Client: This site on the DUF4287 domain-containing protein poses a mixed problem. Greasy and aromatic side chains sit among many lysines and arginines, so a binder has to bury oily surface without leaving charges unpaired. Here are the two chains.
Target: MKGLKRRENMTYKAYIDNIKAKTGKGPEYFQKLAKQKGLEKHAELLSWLKSDCGLGYGHANAIILYIKDPELARKKLAEDTKREKDRK
Starting binder: SNNLSASEEMTLEMMEIAFNKMPDVRRELLKLIKDSGVTDPEVIVEVFLKHREEFVSAIMNEDELRIIELFKKYLIKEGILPQ

The predicted pose of the binder on its target:
Amino acid sequence: MKGLKRRENMTYKAYIDNIKAKTGKGPEYFQKLAKQKGLEKHAELLSWLKSDCGLGYGHANAIILYIKDPELARKKLAEDTKREKDRK
Amino acid sequence: SNNLSASEEMTLEMMEIAFNKMPDVRRELLKLIKDSGVTDPEVIVEVFLKHREEFVSAIMNEDELRIIELFKKYLIKEGILPQ
Repeated sequence: MKGLKRRENMTYKAYIDNIKAKTGKGPEYFQKLAKQKGLEKHAELLSWLKSDCGLGYGHANAIILYIKDPELARKKLAEDTKREKDRK
Repeated sequence: SNNLSASEEMTLEMMEIAFNKMPDVRRELLKLIKDSGVTDPEVIVEVFLKHREEFVSAIMNEDELRIIELFKKYLIKEGILPQ
């Protein structure tokens, strides 16, 4: 496991909340804009979100998950919301 | 076999791009495959897809160590790697 990095464990909801705080836009905004631009492939979306929208790799992938696998994104958001409430 | 759902295909695109961006992960995964004696690469793909919730989180976080830990965990559970 030589040279592998350990990173902080951010939840999916934390990525989405950070995007809203930083850009003032929710993932539905980026979904609509991607559709208008005709961007479908993961690599196209990732490049656009990083280069043109100023998002980091993890944040860009959070948007792409919302666009391409909304059922999983919804599930993760629901689970993360429940954990935040249960934390108290 | 050669027919993937749209969701599975999108998930595999994420895995492919992640491994291209994380050469240390790619190297360690190839080493893990070699050490395991697995001859069918679809075993690795199946582990990824079956546990995609955890893998997607690790990829999003760029937690390279976690990605390899997950592959080891599930290859052990499948009986492909010894404990």
How does the starting binder meet that surface?

Consultant: With four helices, three of which carry most of the contacts. On helix 1, Glu13 forms a salt bridge with the target's Lys68, while Met14 and Ile17 pack on its His42. On helix 3, Met60 sits among the target's Tyr12, Tyr15 and Ala62, and Arg52 pairs with its Asp69. On helix 4, Glu64 hydrogen-bonds to the target's Lys5, and Leu65 and Ile68 cover its Met1 and Leu4. Every structure and ranking we discuss is computed; nothing has been measured.

Client: Take a double mutant first: lysine 21 to glutamate on helix 1, with methionine 60 to lysine on helix 3. What happens?

Consultant: It ranks far worse, so the parent stays as it is. In the parent, Lys21 lies against the target's Tyr57, close to the like-charged Lys50. Met60 packs on Tyr12, Tyr15, Gly58, Asn61 and Ala62 of the target. The mutant gives no reliable pose, so its new contacts can't be read. A charged lysine probably suits that largely greasy pocket poorly, but the pair doesn't show which change does the harm.

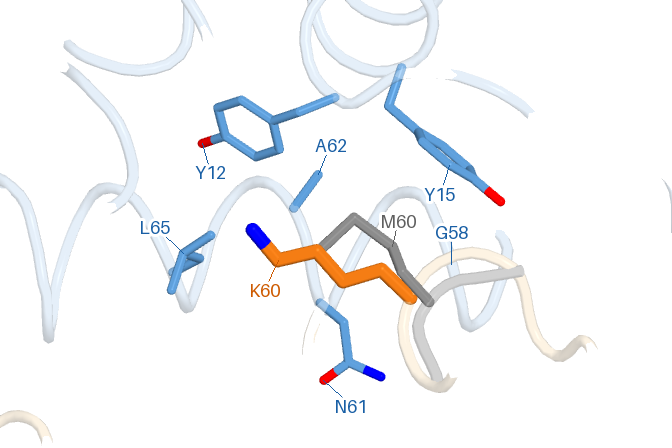
Methionine 60 to lysine, laid onto the earlier design's pose, with the old side chain gray, the new one orange and the target's Tyr12, Tyr15, Gly58, Asn61, Ala62 and Leu65 blue. The close-ups each come from a single predicted structure, whose polar contacts are dashed; the description keeps to bonds found in a majority of the models.

Client: Staying on helix 1, what about glutamate 13 to glutamine together with alanine 18 to valine?

Consultant: This mutant is far inferior by the score, and the parent is kept. Glu13 pairs with the target's Lys68 and packs on its His42, while Ala18 only grazes Tyr57. The prediction again settles on no trustworthy pose. Glutamine has no charge to offer the lysine, which may be part of the trouble, though the bulkier valine could matter too.

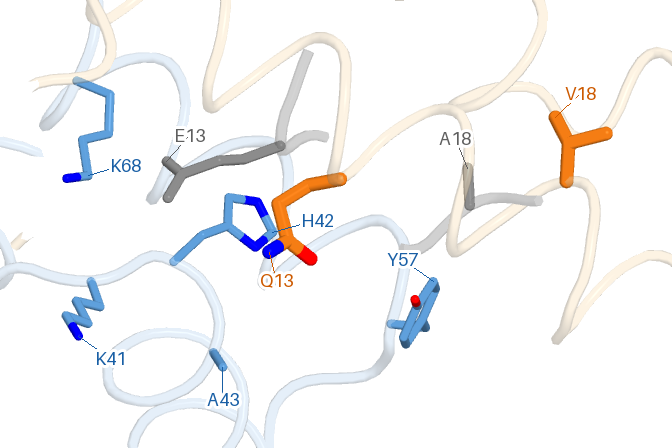
Glutamate 13 to glutamine and alanine 18 to valine, with the target's Lys41, His42, Ala43, Tyr57 and Lys68.

Client: Next, a single change near the start of helix 1: serine 7 to proline.

Consultant: That one outperforms the parent in silico and becomes the new parent. Ser7 hydrogen-bonds to the target's Asp69; Pro7 gives up that bond and simply rests against the same residue. Losing a hydrogen bond would normally look like a cost, so the listed contacts don't explain the gain.

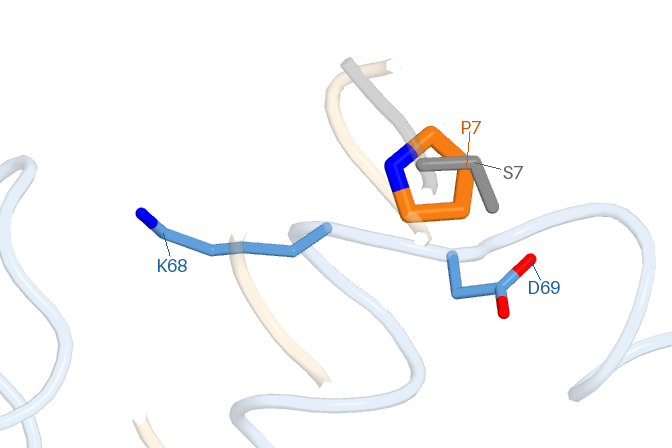
Serine 7 to proline, with the target's Lys68 and Asp69.

Client: Now lysine 21 to glutamate by itself. Wouldn't it ease the repulsion with the target's Lys50?

Consultant: One might hope so, yet the calculation strongly disfavors it, and the proline parent stands. Lys21 packs on the target's Tyr57, whereas Glu21 holds no steady contact. Met22 moves onto Tyr57 instead, evidently without making up the difference. The shorter, oppositely charged side chain probably can't replace lysine's cover over the ring. This also shows that the change at 21 is damaging without any help from position 60.

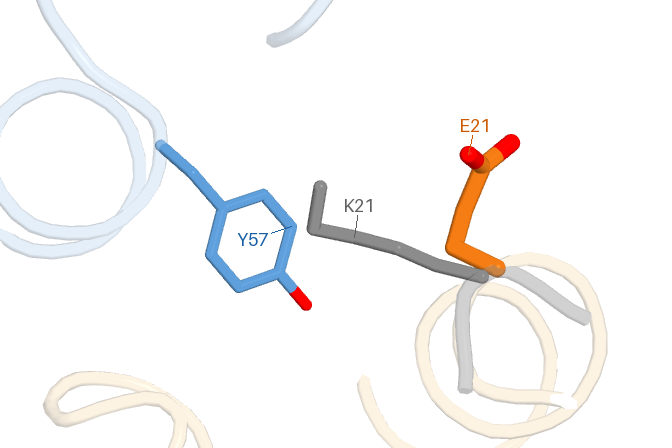
Lysine 21 to glutamate, with the target's Tyr57.

Client: What if two acids go at once, glutamate 62 to alanine in the loop and glutamate 64 to leucine at helix 4?

Consultant: The mutant is predicted to bind far more weakly, so neither change is carried forward. Glu62 packs on the target's Tyr57. Glu64 packs on Leu4 and Lys5, and both its side chain and its backbone hydrogen-bond to Lys5's backbone. No dependable pose comes back. Removing negative charge beside so basic a stretch is a likely cost, but the blame can't be divided here.

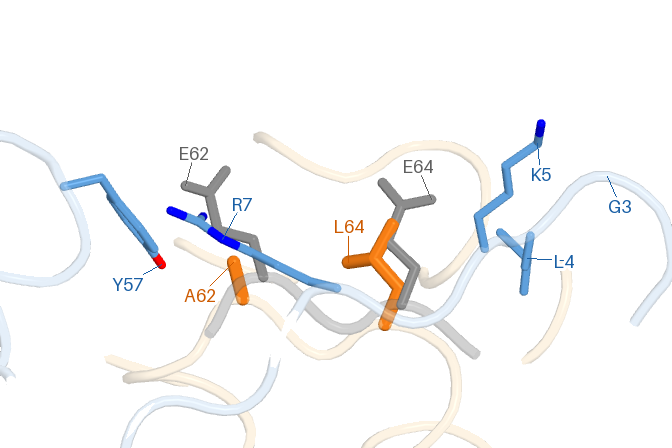
Glutamate 64 to leucine and glutamate 62 to alanine, with the target's Gly3, Leu4, Lys5, Arg7 and Tyr57.

Client: Then separate them: glutamate 64 to alanine alone.

Consultant: It still ranks far worse, and the parent keeps its glutamate. This time the pose is readable. Ala64 keeps the backbone pairing with the target's Lys5 and still touches Leu4, but the side-chain hydrogen bond is gone. Arg27 also loses its bond to the backbone of Lys2. Alanine is too small and nonpolar to do the carboxylate's job, which is the simplest reading.

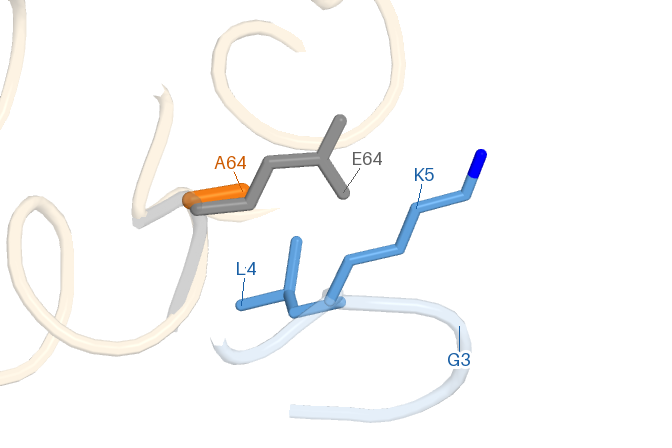
Glutamate 64 to alanine, with the target's Gly3, Leu4 and Lys5.

Client: Back on helix 1, how does isoleucine 17 to arginine fare?

Consultant: It underperforms the parent in silico, plainly though not drastically, and is dropped. Ile17 packs on the target's His42 and Ala43; Arg17 keeps only His42. Nearby, Glu13 trades its salt bridge with Lys68 for a hydrogen bond to His42's backbone. A long, charged side chain is probably a poor match for the small, greasy Ala43.

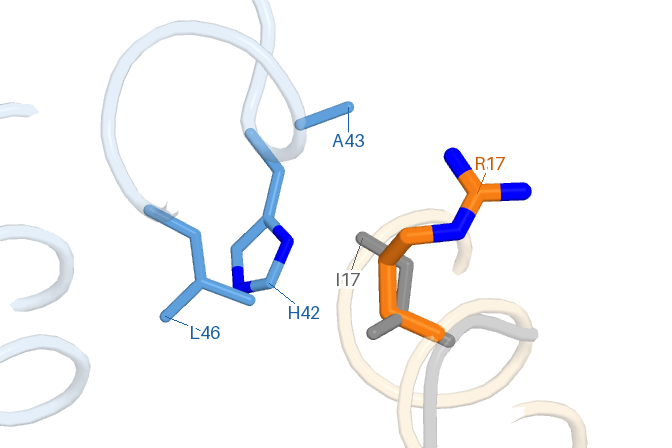
Isoleucine 17 to arginine, with the target's His42, Ala43 and Leu46.

Client: And a smaller polar residue there, isoleucine 17 to threonine, paired with arginine 66 to tryptophan on helix 4?

Consultant: This mutant is superior by the score and becomes the parent. Thr17 keeps the packing on the target's His42 and Ala43 and adds a hydrogen bond to His42. Trp66, like the arginine before it, scarcely meets the target's Arg6. Threonine's small size and polarity fit what is seen at 17, but the two changes came together, so the credit stays shared. Glu13 makes the same trade as in the arginine mutant, so that trade alone can't account for the arginine's poor showing.

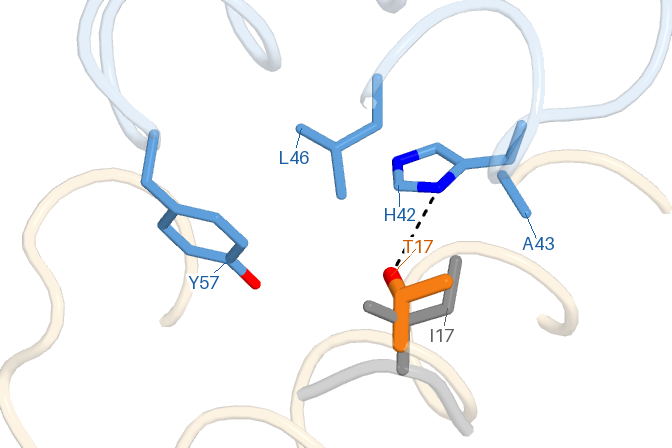
Isoleucine 17 to threonine, with the target's His42, Ala43, Leu46 and Tyr57.

Client: Try proline 7 to asparagine with glutamate 64 to valine.

Consultant: The calculation disfavors the pair by a wide margin, and the parent holds. Asn7 still packs on the target's Asp69. Val64 touches Leu4 but loses every hydrogen bond to Lys5, and the neighboring Asp63 loses its salt bridge with Arg6. Valine, like alanine, has no carboxylate, which probably weighs heavily, though the asparagine's share is unknown.

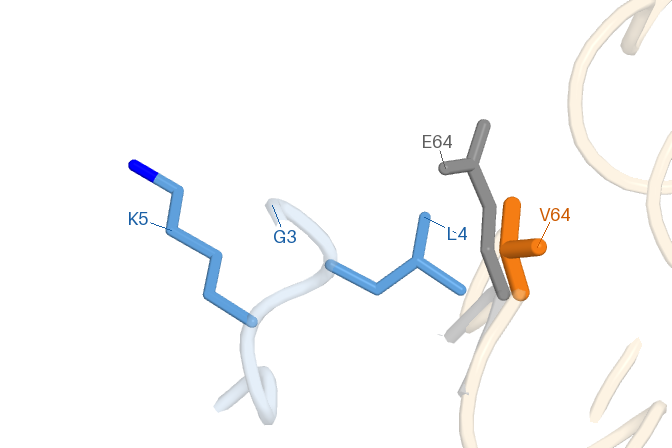
Glutamate 64 to valine, with the target's Gly3, Leu4 and Lys5.

Client: What about methionine 10 to glutamine on helix 1, with isoleucine 59 to valine on helix 3?

Consultant: It ranks better, and both changes pass into the new parent. Met10 packs on the target's Ile64, Leu65 and Lys68. Gln10 leaves the two greasy residues, keeps Lys68, and gains packing and a hydrogen bond with His42. Val59 stays on Tyr57 as isoleucine did. Glutamine's polarity may suit the histidine, but this mutant alone can't separate the two changes.

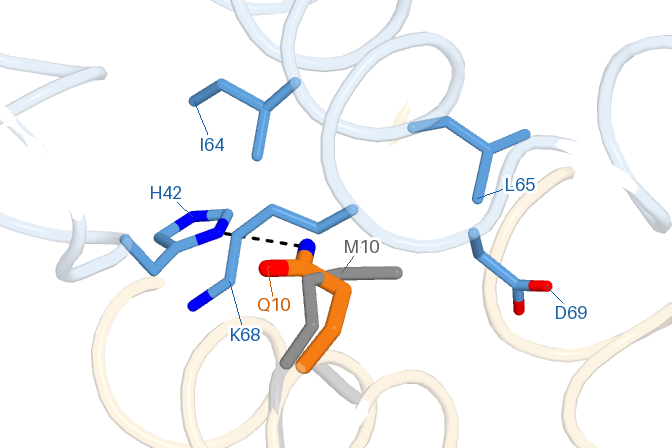
Methionine 10 to glutamine, with the target's His42, Ile64, Leu65, Lys68 and Asp69.

Client: Now methionine 14 to asparagine and arginine 52 to histidine.

Consultant: This mutant is predicted to bind far more weakly, so the parent is unchanged. Met14 packs on the target's His42; Arg52 pairs with Asp69 and packs on Leu72. The new pose is too uncertain to interpret. Histidine is shorter than arginine and less reliably charged, a plausible handicap opposite an aspartate, but asparagine may be equally at fault.

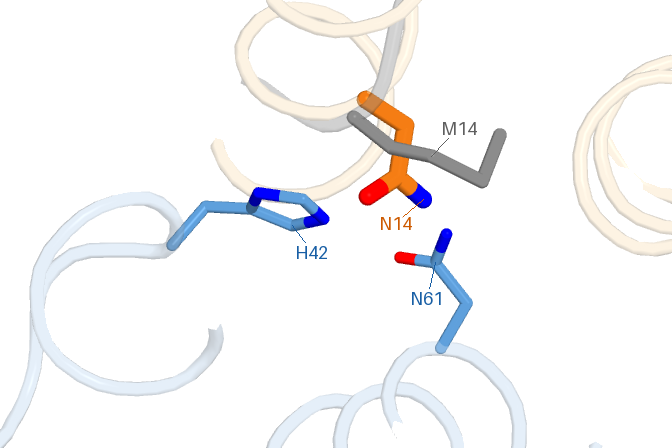
Methionine 14 to asparagine, with the target's His42 and Asn61.

Client: Would an aromatic help on helix 1: threonine 17 to tyrosine, alongside proline 7 to asparagine?

Consultant: No, the pair is far inferior by the score, and the parent remains. Tyr17 swings to the target's Tyr57 and abandons His42 and Ala43, while Asn7 only skims Asp69. Gln10 also loses its hydrogen bond to His42. Tyrosine is probably too large for threonine's place, though the asparagine is again a confounder.

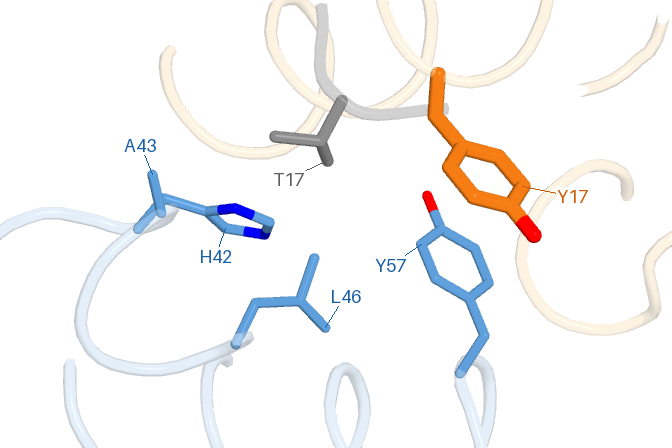
Threonine 17 to tyrosine, with the target's His42, Ala43, Leu46 and Tyr57.

Client: Perhaps an aromatic belongs on helix 3 instead: valine 59 to tyrosine, with glutamate 62 to alanine?

Consultant: That ranks far worse too, and nothing is carried forward. Val59 and Glu62 both pack on the target's Tyr57 in the parent, and the mutant yields no firm pose. The added bulk of tyrosine may crowd the site, but the loss of Glu62 can't be ruled out.

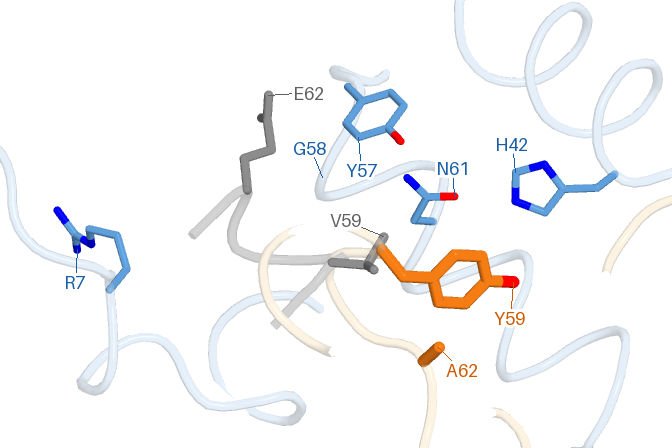
Valine 59 to tyrosine and glutamate 62 to alanine, with the target's Arg7, His42, Tyr57, Gly58 and Asn61.

Client: Here is a gentle one on helix 3: valine 56 to leucine.

Consultant: Gentle on paper, yet it greatly underperforms the parent in silico, so valine stays. Val56 packs on the target's Leu65; Leu56 makes only faint contact with Leu65 and Leu72. Both side chains are greasy, so the extra size is the likelier problem.

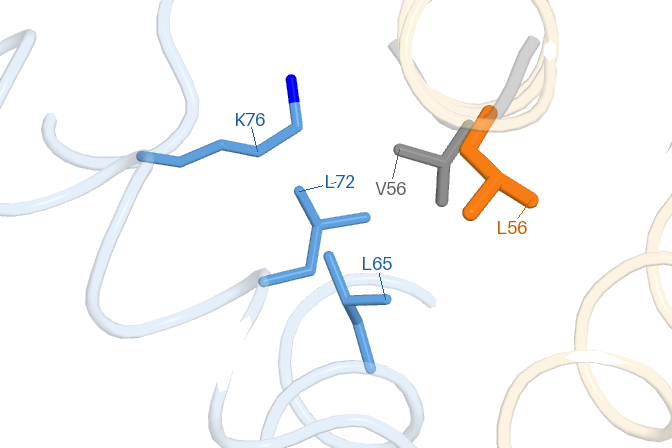
Valine 56 to leucine, with the target's Leu65, Leu72 and Lys76.

Client: Let me test the earlier swap in reverse: glutamine 10 to methionine, leaving valine 59 alone.

Consultant: The calculation disfavors it, by a plain margin, and glutamine is retained. Met10 packs on the target's Lys68 but loses both the packing and the hydrogen bond with His42. Some greasy contacts appear elsewhere, with Met60 reaching Leu65. Methionine can't hydrogen-bond through its side chain as glutamine does, which probably matters. Position 10 now has its own evidence, at least with Val59 present.

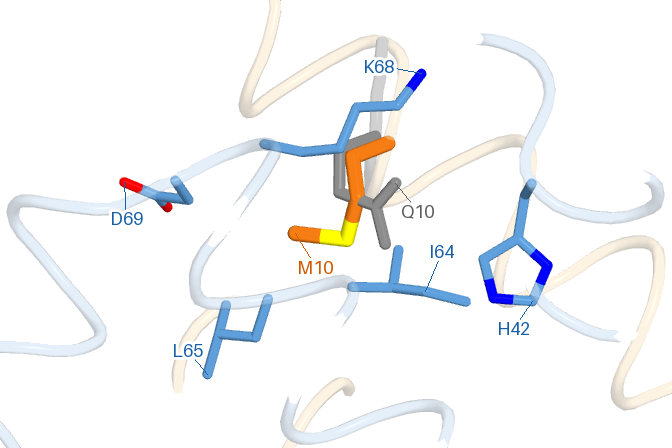
Glutamine 10 to methionine, with the target's His42, Ile64, Leu65, Lys68 and Asp69.

Client: And methionine 22 to leucine, in the loop after helix 1?

Consultant: It is predicted to bind far more weakly, and the parent keeps methionine. Met22 only brushes the target's Tyr57, and Leu22 has no lasting contact. Thr17 loses its hydrogen bond to His42, and Glu28 its packing on Leu4. These shifts are modest beside so large a drop, so the contacts explain it only in part.

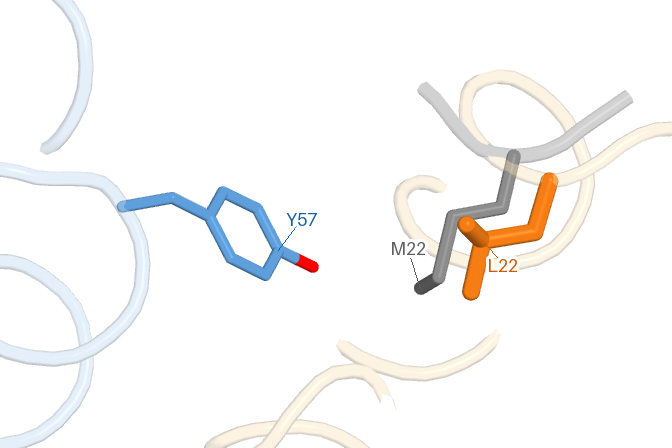
Methionine 22 to leucine, with the target's Tyr57.

Client: What if greasy residues replace two neighboring acids, aspartate 63 to isoleucine and glutamate 64 to phenylalanine?

Consultant: The mutant ranks far worse, and the parent stands. Asp63 forms a salt bridge with the target's Arg6 and hydrogen-bonds to the backbone of Arg7, while Glu64 holds Lys5. No credible pose emerges. Taking two negative charges away from a basic stretch is a likely cause, with the shares undivided.

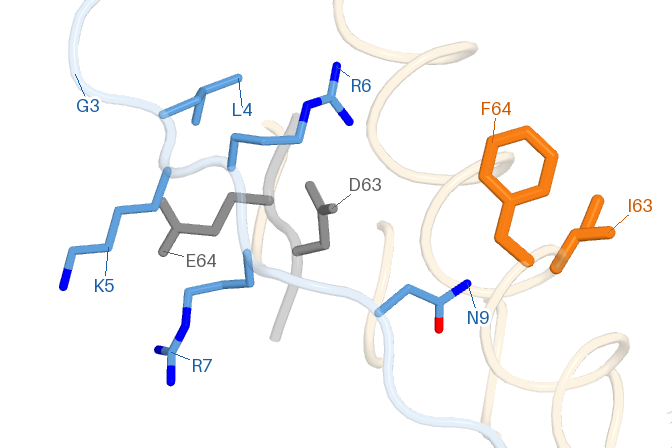
Aspartate 63 to isoleucine and glutamate 64 to phenylalanine, laid onto the earlier design's pose, with the target's Gly3, Leu4, Lys5, Arg6, Arg7 and Asn9.

Client: So which design leads overall?

Consultant: The current parent, which carries Pro7, Gln10, Thr17, Val59 and Trp66. It ranks far better than the starting binder, with a confidently predicted interface.
Final binder: SNNLSAPEEQTLEMMETAFNKMPDVRRELLKLIKDSGVTDPEVIVEVFLKHREEFVSAVMNEDELWIIELFKKYLIKEGILPQ

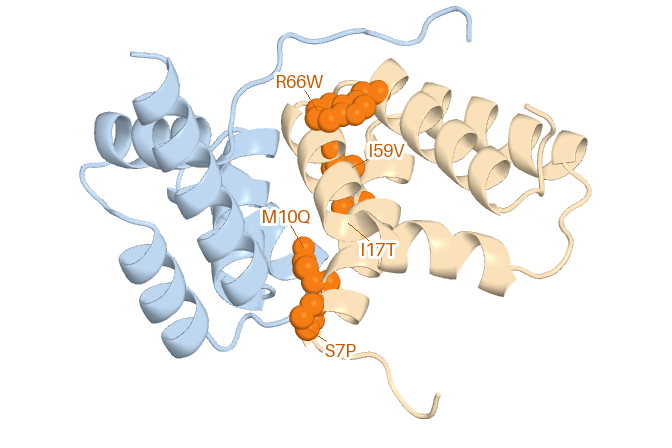
The whole final complex, with the target pale blue, the binder pale orange, and the side chains that differ from the start as orange spheres.

Client: What does this target want from a binder?

Consultant: The predictions favor acids facing its basic stretch. Glu64 is the clearest case: alanine fails there alone, and leucine, valine and phenylalanine fail in company. Asp63, Glu62 and Glu13 look worth keeping, though they were only changed alongside other residues.

Facing His42, modest polar side chains do well. Glutamine beats methionine at 10, and threonine at 17 sits in the best design, while arginine there is worse and tyrosine fails in a pair. Around Tyr57, keep Lys21, whose change to glutamate fails alone, and Met22, for reasons less clear. Val59 is compatible, but its own benefit is untested.

Against the greasy surface, position 56 wants valine, not the larger leucine. Met60 probably needs to stay greasy, and Met14 and Arg52 are best left alone, all on paired evidence. Proline is favored over serine at 7, without an obvious contact to thank, and Trp66's share is unresolved.

Above all, avoid stripping acids from the basic stretch, adding bulk where the fit is close, or assuming that a conservative swap is safe.